The surface this antibody Fv covers on its target, a DUF2914 domain-containing protein from Nitrospirales, is a stretch of β-strands and a neighbouring loop. The strands present tryptophan, histidine, methionine, valine and isoleucine alongside lysine and arginine, while the loop mixes charged and hydrophobic side chains. Nothing here has been assayed: every structure and every effect on binding is a model's prediction.

The target sequence: MITPALAQSDFFVKKVVLSEEVKNRTPEGIFKPPAYCEKDKNGQAAIPVVQTSQTSQVMFWTKVEATTKGKIRHSWHHKTDGKWTKISEVNIPIQPSPGYRMWSMKSLHPGIHTGEWMIVVAPSKEPDRILCIARFTVK

The starting design: VH: QVQLQESGAGLVKPSETLSLTCGVAGGSISNYSWSWIRQPPGKGLEWIGEILGGFLTFYNPSLKSRVTISVDTSKSQFSLKLSSVTAADTAVYYCARGAFPVVSSRGFAYWGQGTLVTVSS VL: DIQMTQSPSILSASVGDRVTITCRASQSISSYLAWYQQKPGKAPTLVIYDASKLQSGVPSRFSGTESGTEFTLTISSLQPDDFATYYCQQRFSYPTTFGQGTKLEIK

A model of the two together, with the target as the first chain:
Amino acid sequence: MITPALAQSDFFVKKVVLSEEVKNRTPEGIFKPPAYCEKDKNGQAAIPVVQTSQTSQVMFWTKVEATTKGKIRHSWHHKTDGKWTKISEVNIPIQPSPGYRMWSMKSLHPGIHTGEWMIVVAPSKEPDRILCIARFTVK
Amino acid sequence: QVQLQESGAGLVKPSETLSLTCGVAGGSISNYSWSWIRQPPGKGLEWIGEILGGFLTFYNPSLKSRVTISVDTSKSQFSLKLSSVTAADTAVYYCARGAFPVVSSRGFAYWGQGTLVTVSS
Amino acid sequence: DIQMTQSPSILSASVGDRVTITCRASQSISSYLAWYQQKPGKAPTLVIYDASKLQSGVPSRFSGTESGTEFTLTISSLQPDDFATYYCQQRFSYPTTFGQGTKLEIK
């Protein structure tokens, strides 16, 4: 009997990277500790830290296995005054692929964007279905 | 089709812990956000909290010190514990599938049928 | 916390009427508002999301609009099945909050 879990194999986030830039579809200036999807957390992994003294932007790069055409959403969230707020969302086209590379970015302003961040990856037509959550801190 | 069902004791003594479980059929628990919502008899709805992606918990600040939400992925269940209950915690308790508010603007499309929990001495 | 204030608290109407229920947010919430219908003894059901988008399976007589911080649910021609309590919910900011409800009763 086919289950709903099999129906959810249309997209799978294989890898995520937080970096200073993306050149030729490749992340460069990768932040440390490395980013990860929370579903792939192995033990107690440290939260990545982005220093505004070292960069004016953050690139969120994802490698996504796709069995169908569609769009993938990167939703950027910032925590201020104890509350999470969606700052932006980017809907990125995807074609069937064993590892489609796509990214989005956020410009950083030190007095405004310091603090906790998370990025949620979901199919654009099903934003409630979480493919990945990646967290980081901006200092 | 995602189906949700609440279970647990319908009567809890004051000062004890209210404990409920929501069974999830027809979906992966780790790919969604799962919420508890309550409704005192004849009154409105109050969001209690949620567990996002099976690991991140978010609680209503008004209840935060007393609430624990957890997941058992092997049983496709998520749970609510509310400690130190009083008569004010008497309500119908619902579990629901939906997104954490800032993650998705969609509402709760799937709800359990609700279970009344009465706090009585 | 963002407070959601509904009006009216009770609305009496007849089959065929056009009815309007209003929900006001205490601050801007963009379009991150949902409407629910709840019948006695039942769980709420989602009617509108993103302020104006109709949930799958909901009749087209339901519609939602927004202006600033004011949100409106409209039923263009009331049917017997529509007598229920309606709740709005802001989904912009943690914690998510509901309005106090509007009971739509038969006149």

Numbering runs sequentially along each chain, not by an antibody scheme. Binder residues carry VH or VL, and residues without a prefix belong to the target. Each mutant is made from the running best and compared with it.

VL Y32, in CDR-L1, lies against K86 and hydrogen-bonds to it. Does VL Y32F loosen the binder's hold? No, the predicted hold is about the same, and the starting design stays. Phenylalanine lacks the hydroxyl and only grazes K86, which suggests that this hydrogen bond contributes little.

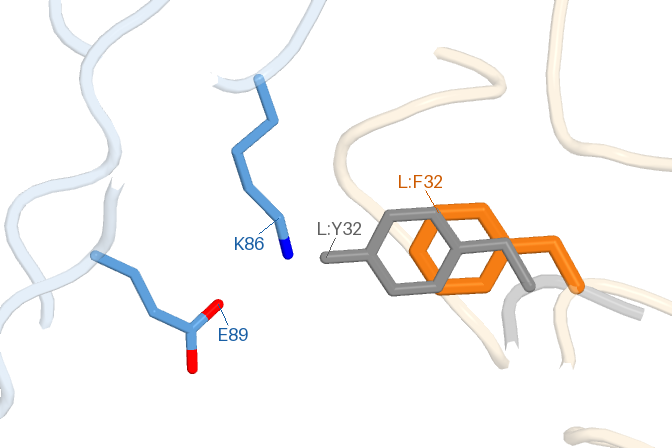
VL Y32F beside K86 and E89, with the old side chain in gray, the new one in orange and target residues in blue. Only one of the repeated predictions is pictured each time, with dashes for its possible hydrogen bonds; the description keeps to bonds found in a majority of the models.

VH L56 rests on R135, VH F58 meets W84, and VH R106 hydrogen-bonds to the K125 backbone. Is VH L56P/F58L/R106Q favourable or unfavourable for binding? Strongly unfavourable, by prediction. The mutant cannot be placed reliably on the target, so it has no new contacts to inspect. Losing the ring beside W84 could matter, as could constraining the backbone with proline.

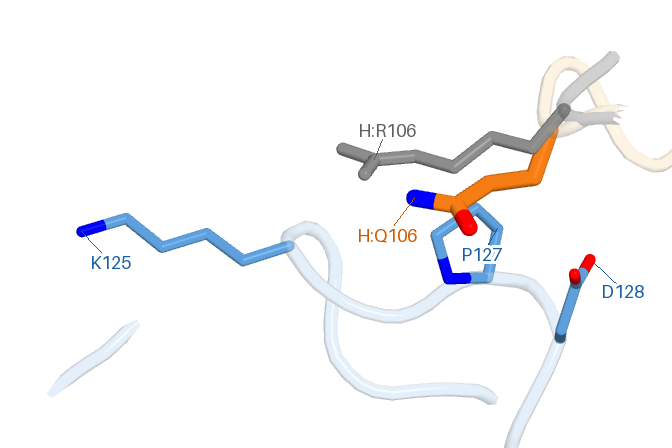
VH R106Q near K125, P127 and D128.

VH G53, in CDR-H2, just brushes I130. Put plainly, does VH G53P help or harm? It helps predicted binding greatly and becomes the running best. The proline settles against I130, while contact with E38 passes from VH F55 to VH L56. Its compact ring probably gives the isoleucine a hydrophobic partner and may also steady the binder's loop.

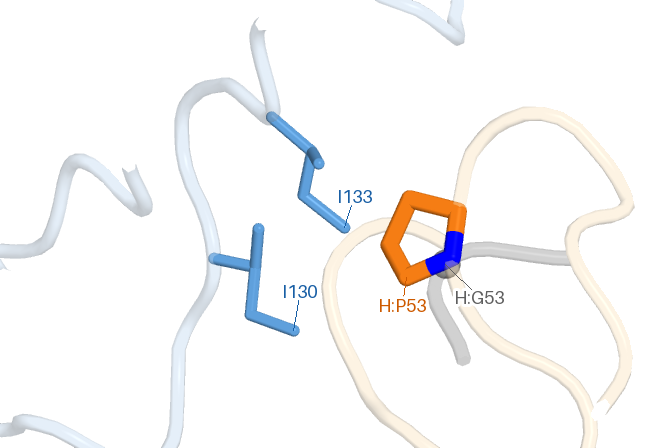
VH G53P beside I130 and I133.

VH V102, in CDR-H3, leans on H77. Would VH V102W make the binder worse or better? Neither, as modelled, so valine stays. Tryptophan keeps H77 and also reaches W84. There seems to be room for a large side chain here, but the extra contact brings no evident gain.

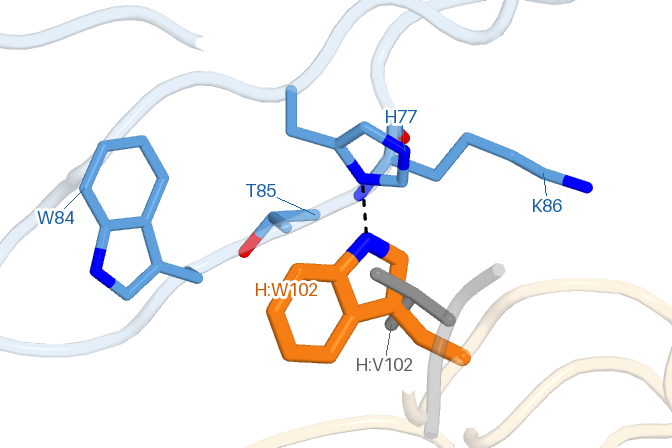
VH V102W with H77, W84, T85 and K86.

VH L56 now touches E38, I133 and R135, VH F58 sits against W84, and VL S93 skims K83 and W84. What is the verdict on VH L56I/F58R with VL S93Y: help, hindrance or neither? A major hindrance to predicted binding, leaving no dependable model of the complex. Putting a charge in place of the phenyl ring is a plausible cause, though the other mutations could share the blame.

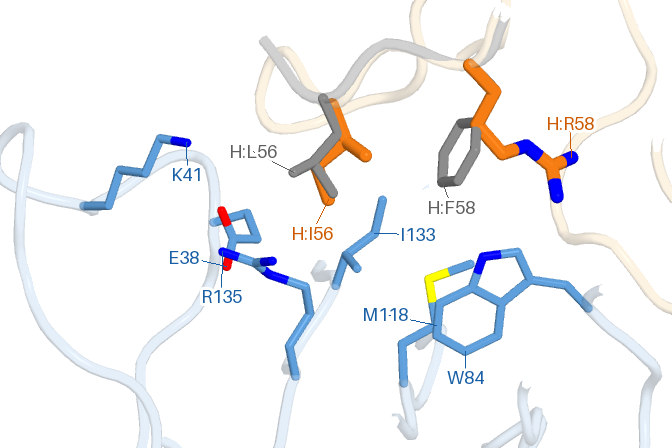
VH L56I/F58R laid onto the earlier design's pose, near E38, W84, I133 and R135.

VH S33 lightly touches I130, VH V103 nestles against V120, and VL F92 lies on T85. Which way does binding move with VH S33W/V103S and VL F92Q? Sharply downward in the prediction, and the binder's placement becomes uncertain. Tryptophan may crowd the target's loop, while the two polar replacements may give up useful hydrophobic contact.

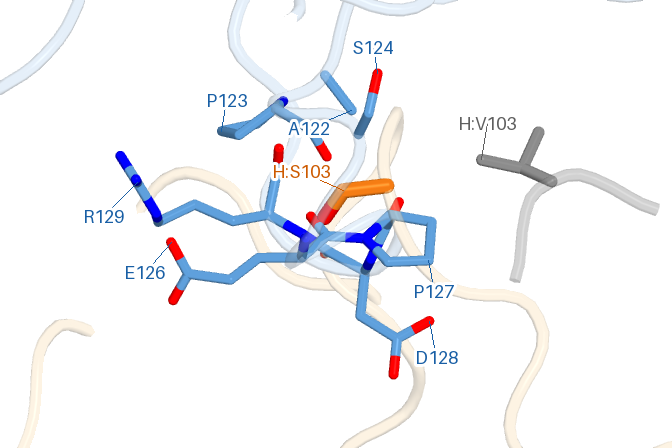
VH V103S laid onto the earlier design's pose, near A122, P127, D128 and R129.

VH L56 contacts E38, I133 and R135, with VH V102 on H77 and VL F92 on T85. Does VH L56K/V102D with VL F92N reduce the hold? Yes, the computed hold is far weaker, and no trustworthy arrangement emerges. All three mutations replace hydrophobic side chains with charged or polar ones, which may be costly to shield from water.

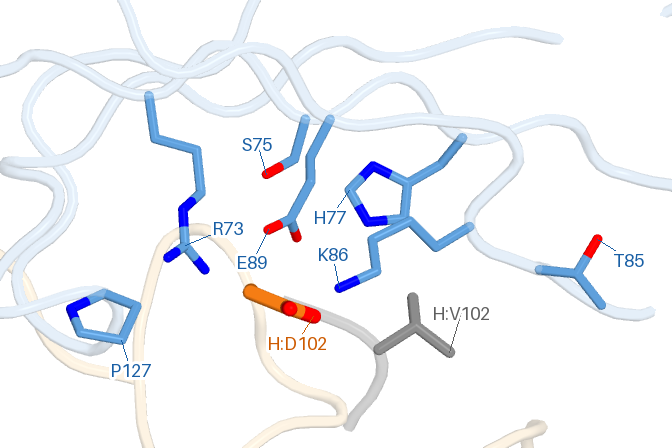
VH V102D laid onto the earlier design's pose, near R73, H77, T85 and K86.

VH N31 hydrogen-bonds to the I130 backbone through both its backbone and its side chain. VH Y32 lies across D128 and R129, and VL Y32 rests on K86. Is VH N31Y/Y32N with VL Y32F favourable or unfavourable? Very unfavourable, the model says, and it cannot settle on a binding position. Since VL Y32F was neutral alone in the starting design, suspicion falls on the VH pair.

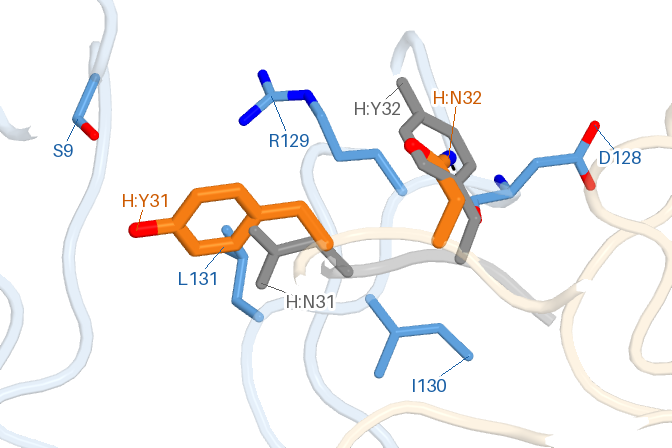
VH N31Y/Y32N beside D128, R129, I130 and L131.

VH L52 sits against I133. Does VH L52Y help or harm? It harms predicted binding badly. Tyrosine touches both I130 and I133, and VH S104 gains contact with P127, but VH P53 loses I130. The larger ring may disturb the close fit that the proline established.

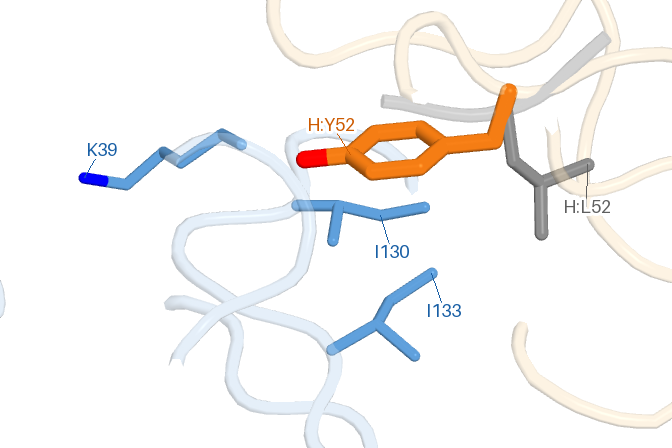
VH L52Y with K39, I130 and I133.

VH P53 rests against I130. Would VH P53R make binding worse or better? Much worse, as computed, with the complex too uncertain to read. A long, flexible, charged side chain is probably a poor substitute for a small, rigid ring next to isoleucine.

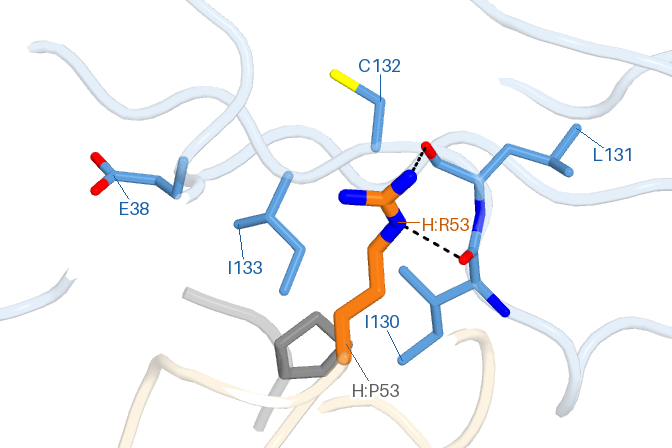
VH P53R near E38, I130 and I133.

VH F55 has no consistent target contact, VH V102 touches H77, and VL S93 grazes K83 and W84. Is VH F55W/V102P with VL S93T a help, a hindrance or neither? A help to predicted binding, and all three mutations enter the running best. VH P102 keeps H77 and adds T85 and K86, while VL T93 hydrogen-bonds to the W84 backbone. VH W55 still finds no lasting partner. Closer engagement of this strand may explain the gain, but no single mutation can claim it.

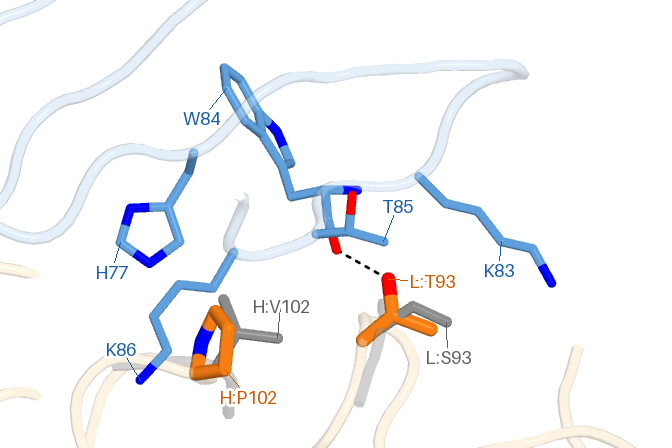
VH V102P and VL S93T with H77, K83, W84, T85 and K86.

VH Y32 covers D128 and R129, VH R106 now leans on P127, and VL F92 only skims W84 and T85. Where does binding go with VH Y32T/R106T and VL F92L? Steeply downward in the model, without a reliable placement. Both threonines are smaller than the residues they replace and may leave the target's loop poorly covered.

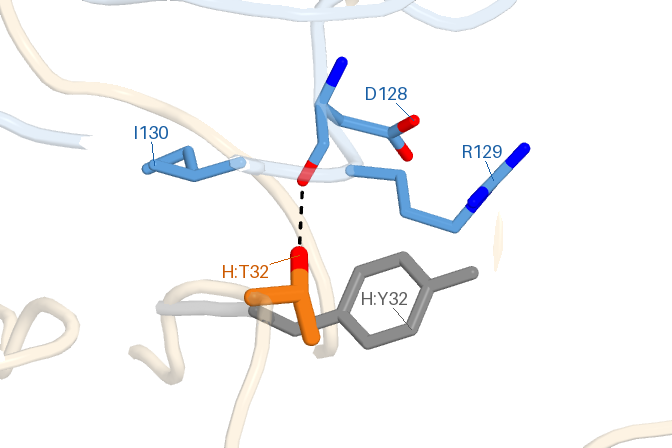
VH Y32T beside D128, R129 and I130.

VH N31 makes a backbone hydrogen bond with I130, VH L56 meets E38, I133 and R135, and VL Y94 brushes K83 and W84. Does VH N31W/L56D with VL Y94V weaken the hold? Yes, the expected hold is greatly reduced, and the new contacts cannot be established. Aspartate may sit badly beside hydrophobic I133 and acidic E38, even with R135 nearby, although its effect is not isolated.

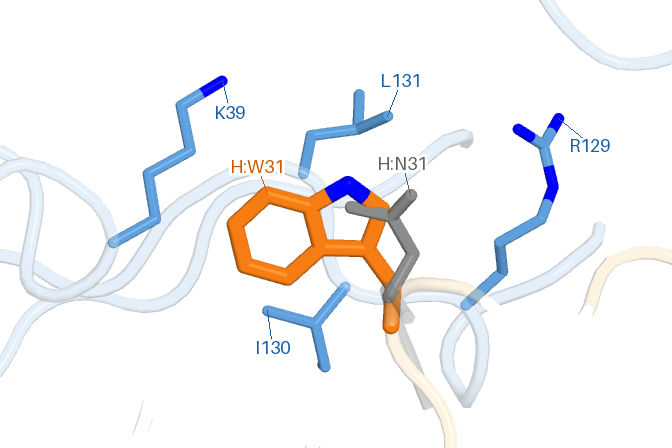
VH N31W near K39, R129, I130 and L131.

VH N31 pairs with the I130 backbone, VH P102 touches H77, T85 and K86, and VL T93 hydrogen-bonds to the W84 backbone. Is VH N31F/P102Q with VL T93I favourable or unfavourable? Strongly favourable by prediction, making this the running best. VH F31 keeps the backbone bond and lays its ring against Q8 and K39. VH Q102 lies along K86, with hydrogen bonds involving each residue's backbone, and VL I93 trades the W84 bond for contact with K83. Together these gains apparently outweigh the losses, which include VH A99 parting from D128 and VH R106 from P127.

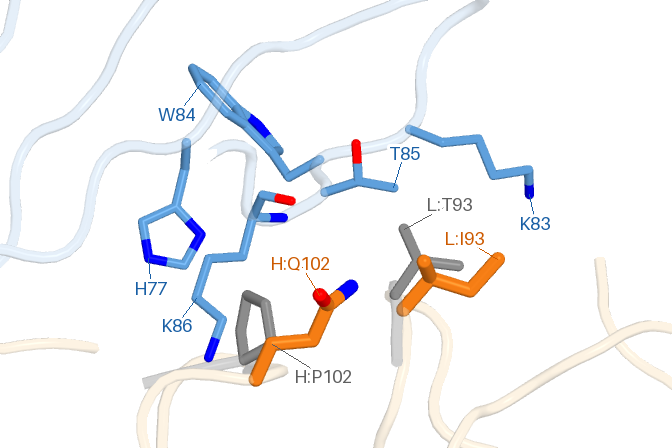
VH P102Q and VL T93I with H77, K83, W84, T85 and K86.

VH L52 still rests on I133. Plainly, does VH L52F help or harm? It does predicted binding great harm. The ring reaches I130 as well as I133, but VH F100 loses contact with V120. Tyrosine fared similarly, so the trouble is probably aromatic bulk or shape rather than a hydroxyl.

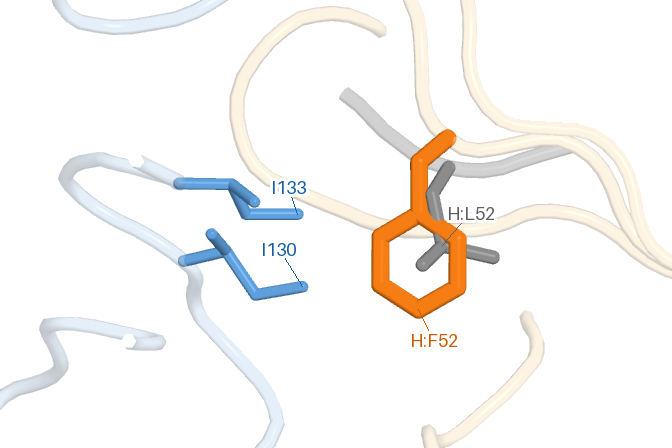
VH L52F beside I130 and I133.

VH G54 glances off E38, K39 and K41, VH A99 just reaches D128, and VH S104 sits against D128 and hydrogen-bonds to it. Would VH G54L/A99F/S104D make the binder worse or better? Far worse, as predicted, with no credible bound arrangement, so the running best stands. The new aspartate could repel D128, and the two enlarged side chains may not fit.

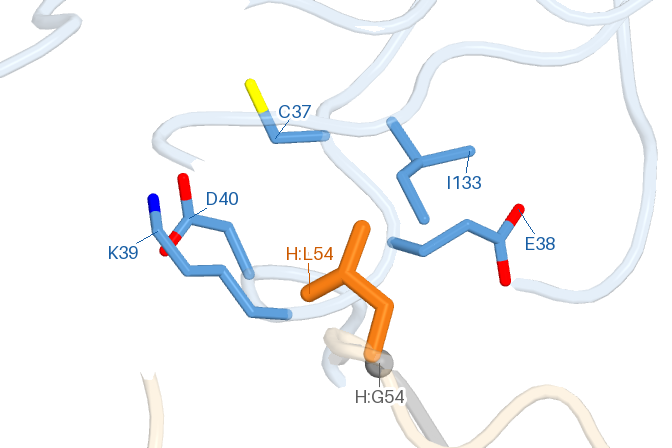
VH G54L laid onto the earlier design's pose, near E38, K39, D40 and I133.

The best design overall carries VH N31F/G53P/F55W/V102Q and VL S93I. It is predicted to bind far better than the start, through a confidently modelled interface.

Its sequence: VH: QVQLQESGAGLVKPSETLSLTCGVAGGSISFYSWSWIRQPPGKGLEWIGEILPGWLTFYNPSLKSRVTISVDTSKSQFSLKLSSVTAADTAVYYCARGAFPQVSSRGFAYWGQGTLVTVSS VL: DIQMTQSPSILSASVGDRVTITCRASQSISSYLAWYQQKPGKAPTLVIYDASKLQSGVPSRFSGTESGTEFTLTISSLQPDDFATYYCQQRFIYPTTFGQGTKLEIK

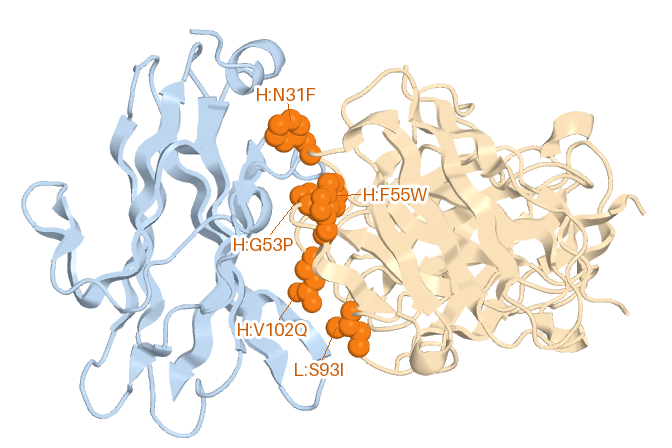
The whole final complex, with the target in pale blue, the binder in pale orange and side chains that differ from the start as orange spheres.

So what does this target want? Around I130 and I133, the predictions favour compact hydrophobic side chains: leucine at VH 52 and proline at VH 53. This is the firmest lesson, because single mutations support it. Along the target's loop, they favour a backbone hydrogen bond from VH 31 to I130, VH Y32 over D128 and R129, and a small hydrogen-bond donor, VH S104, beside D128. Phenylalanine at VH 31 extends the interface to Q8 and K39, but tyrosine and tryptophan there appear only in poor combinations, so a general preference for aromatics is unproven.

Across the strands, the favoured design keeps a hydrophobic cover: VH L56 on M118 and I133, VH F58 and VH F100 on W84, and VH F100 and VH V103 on H77 and V120. The lysines flanking W84 offer further contacts, with VH Q102 hydrogen-bonding to K86, VL I93 against K83, and VL D1 forming a salt bridge with K83. VH 102 accepts quite varied uncharged side chains, and the hydroxyl of VL Y32 looks dispensable.

The predictions argue directly against phenylalanine or tyrosine at VH 52 and arginine at VH 53. More tentatively, since the evidence comes from combined mutations, they discourage adding charge to the hydrophobic cover, shrinking VH Y32 or placing an acid beside D128.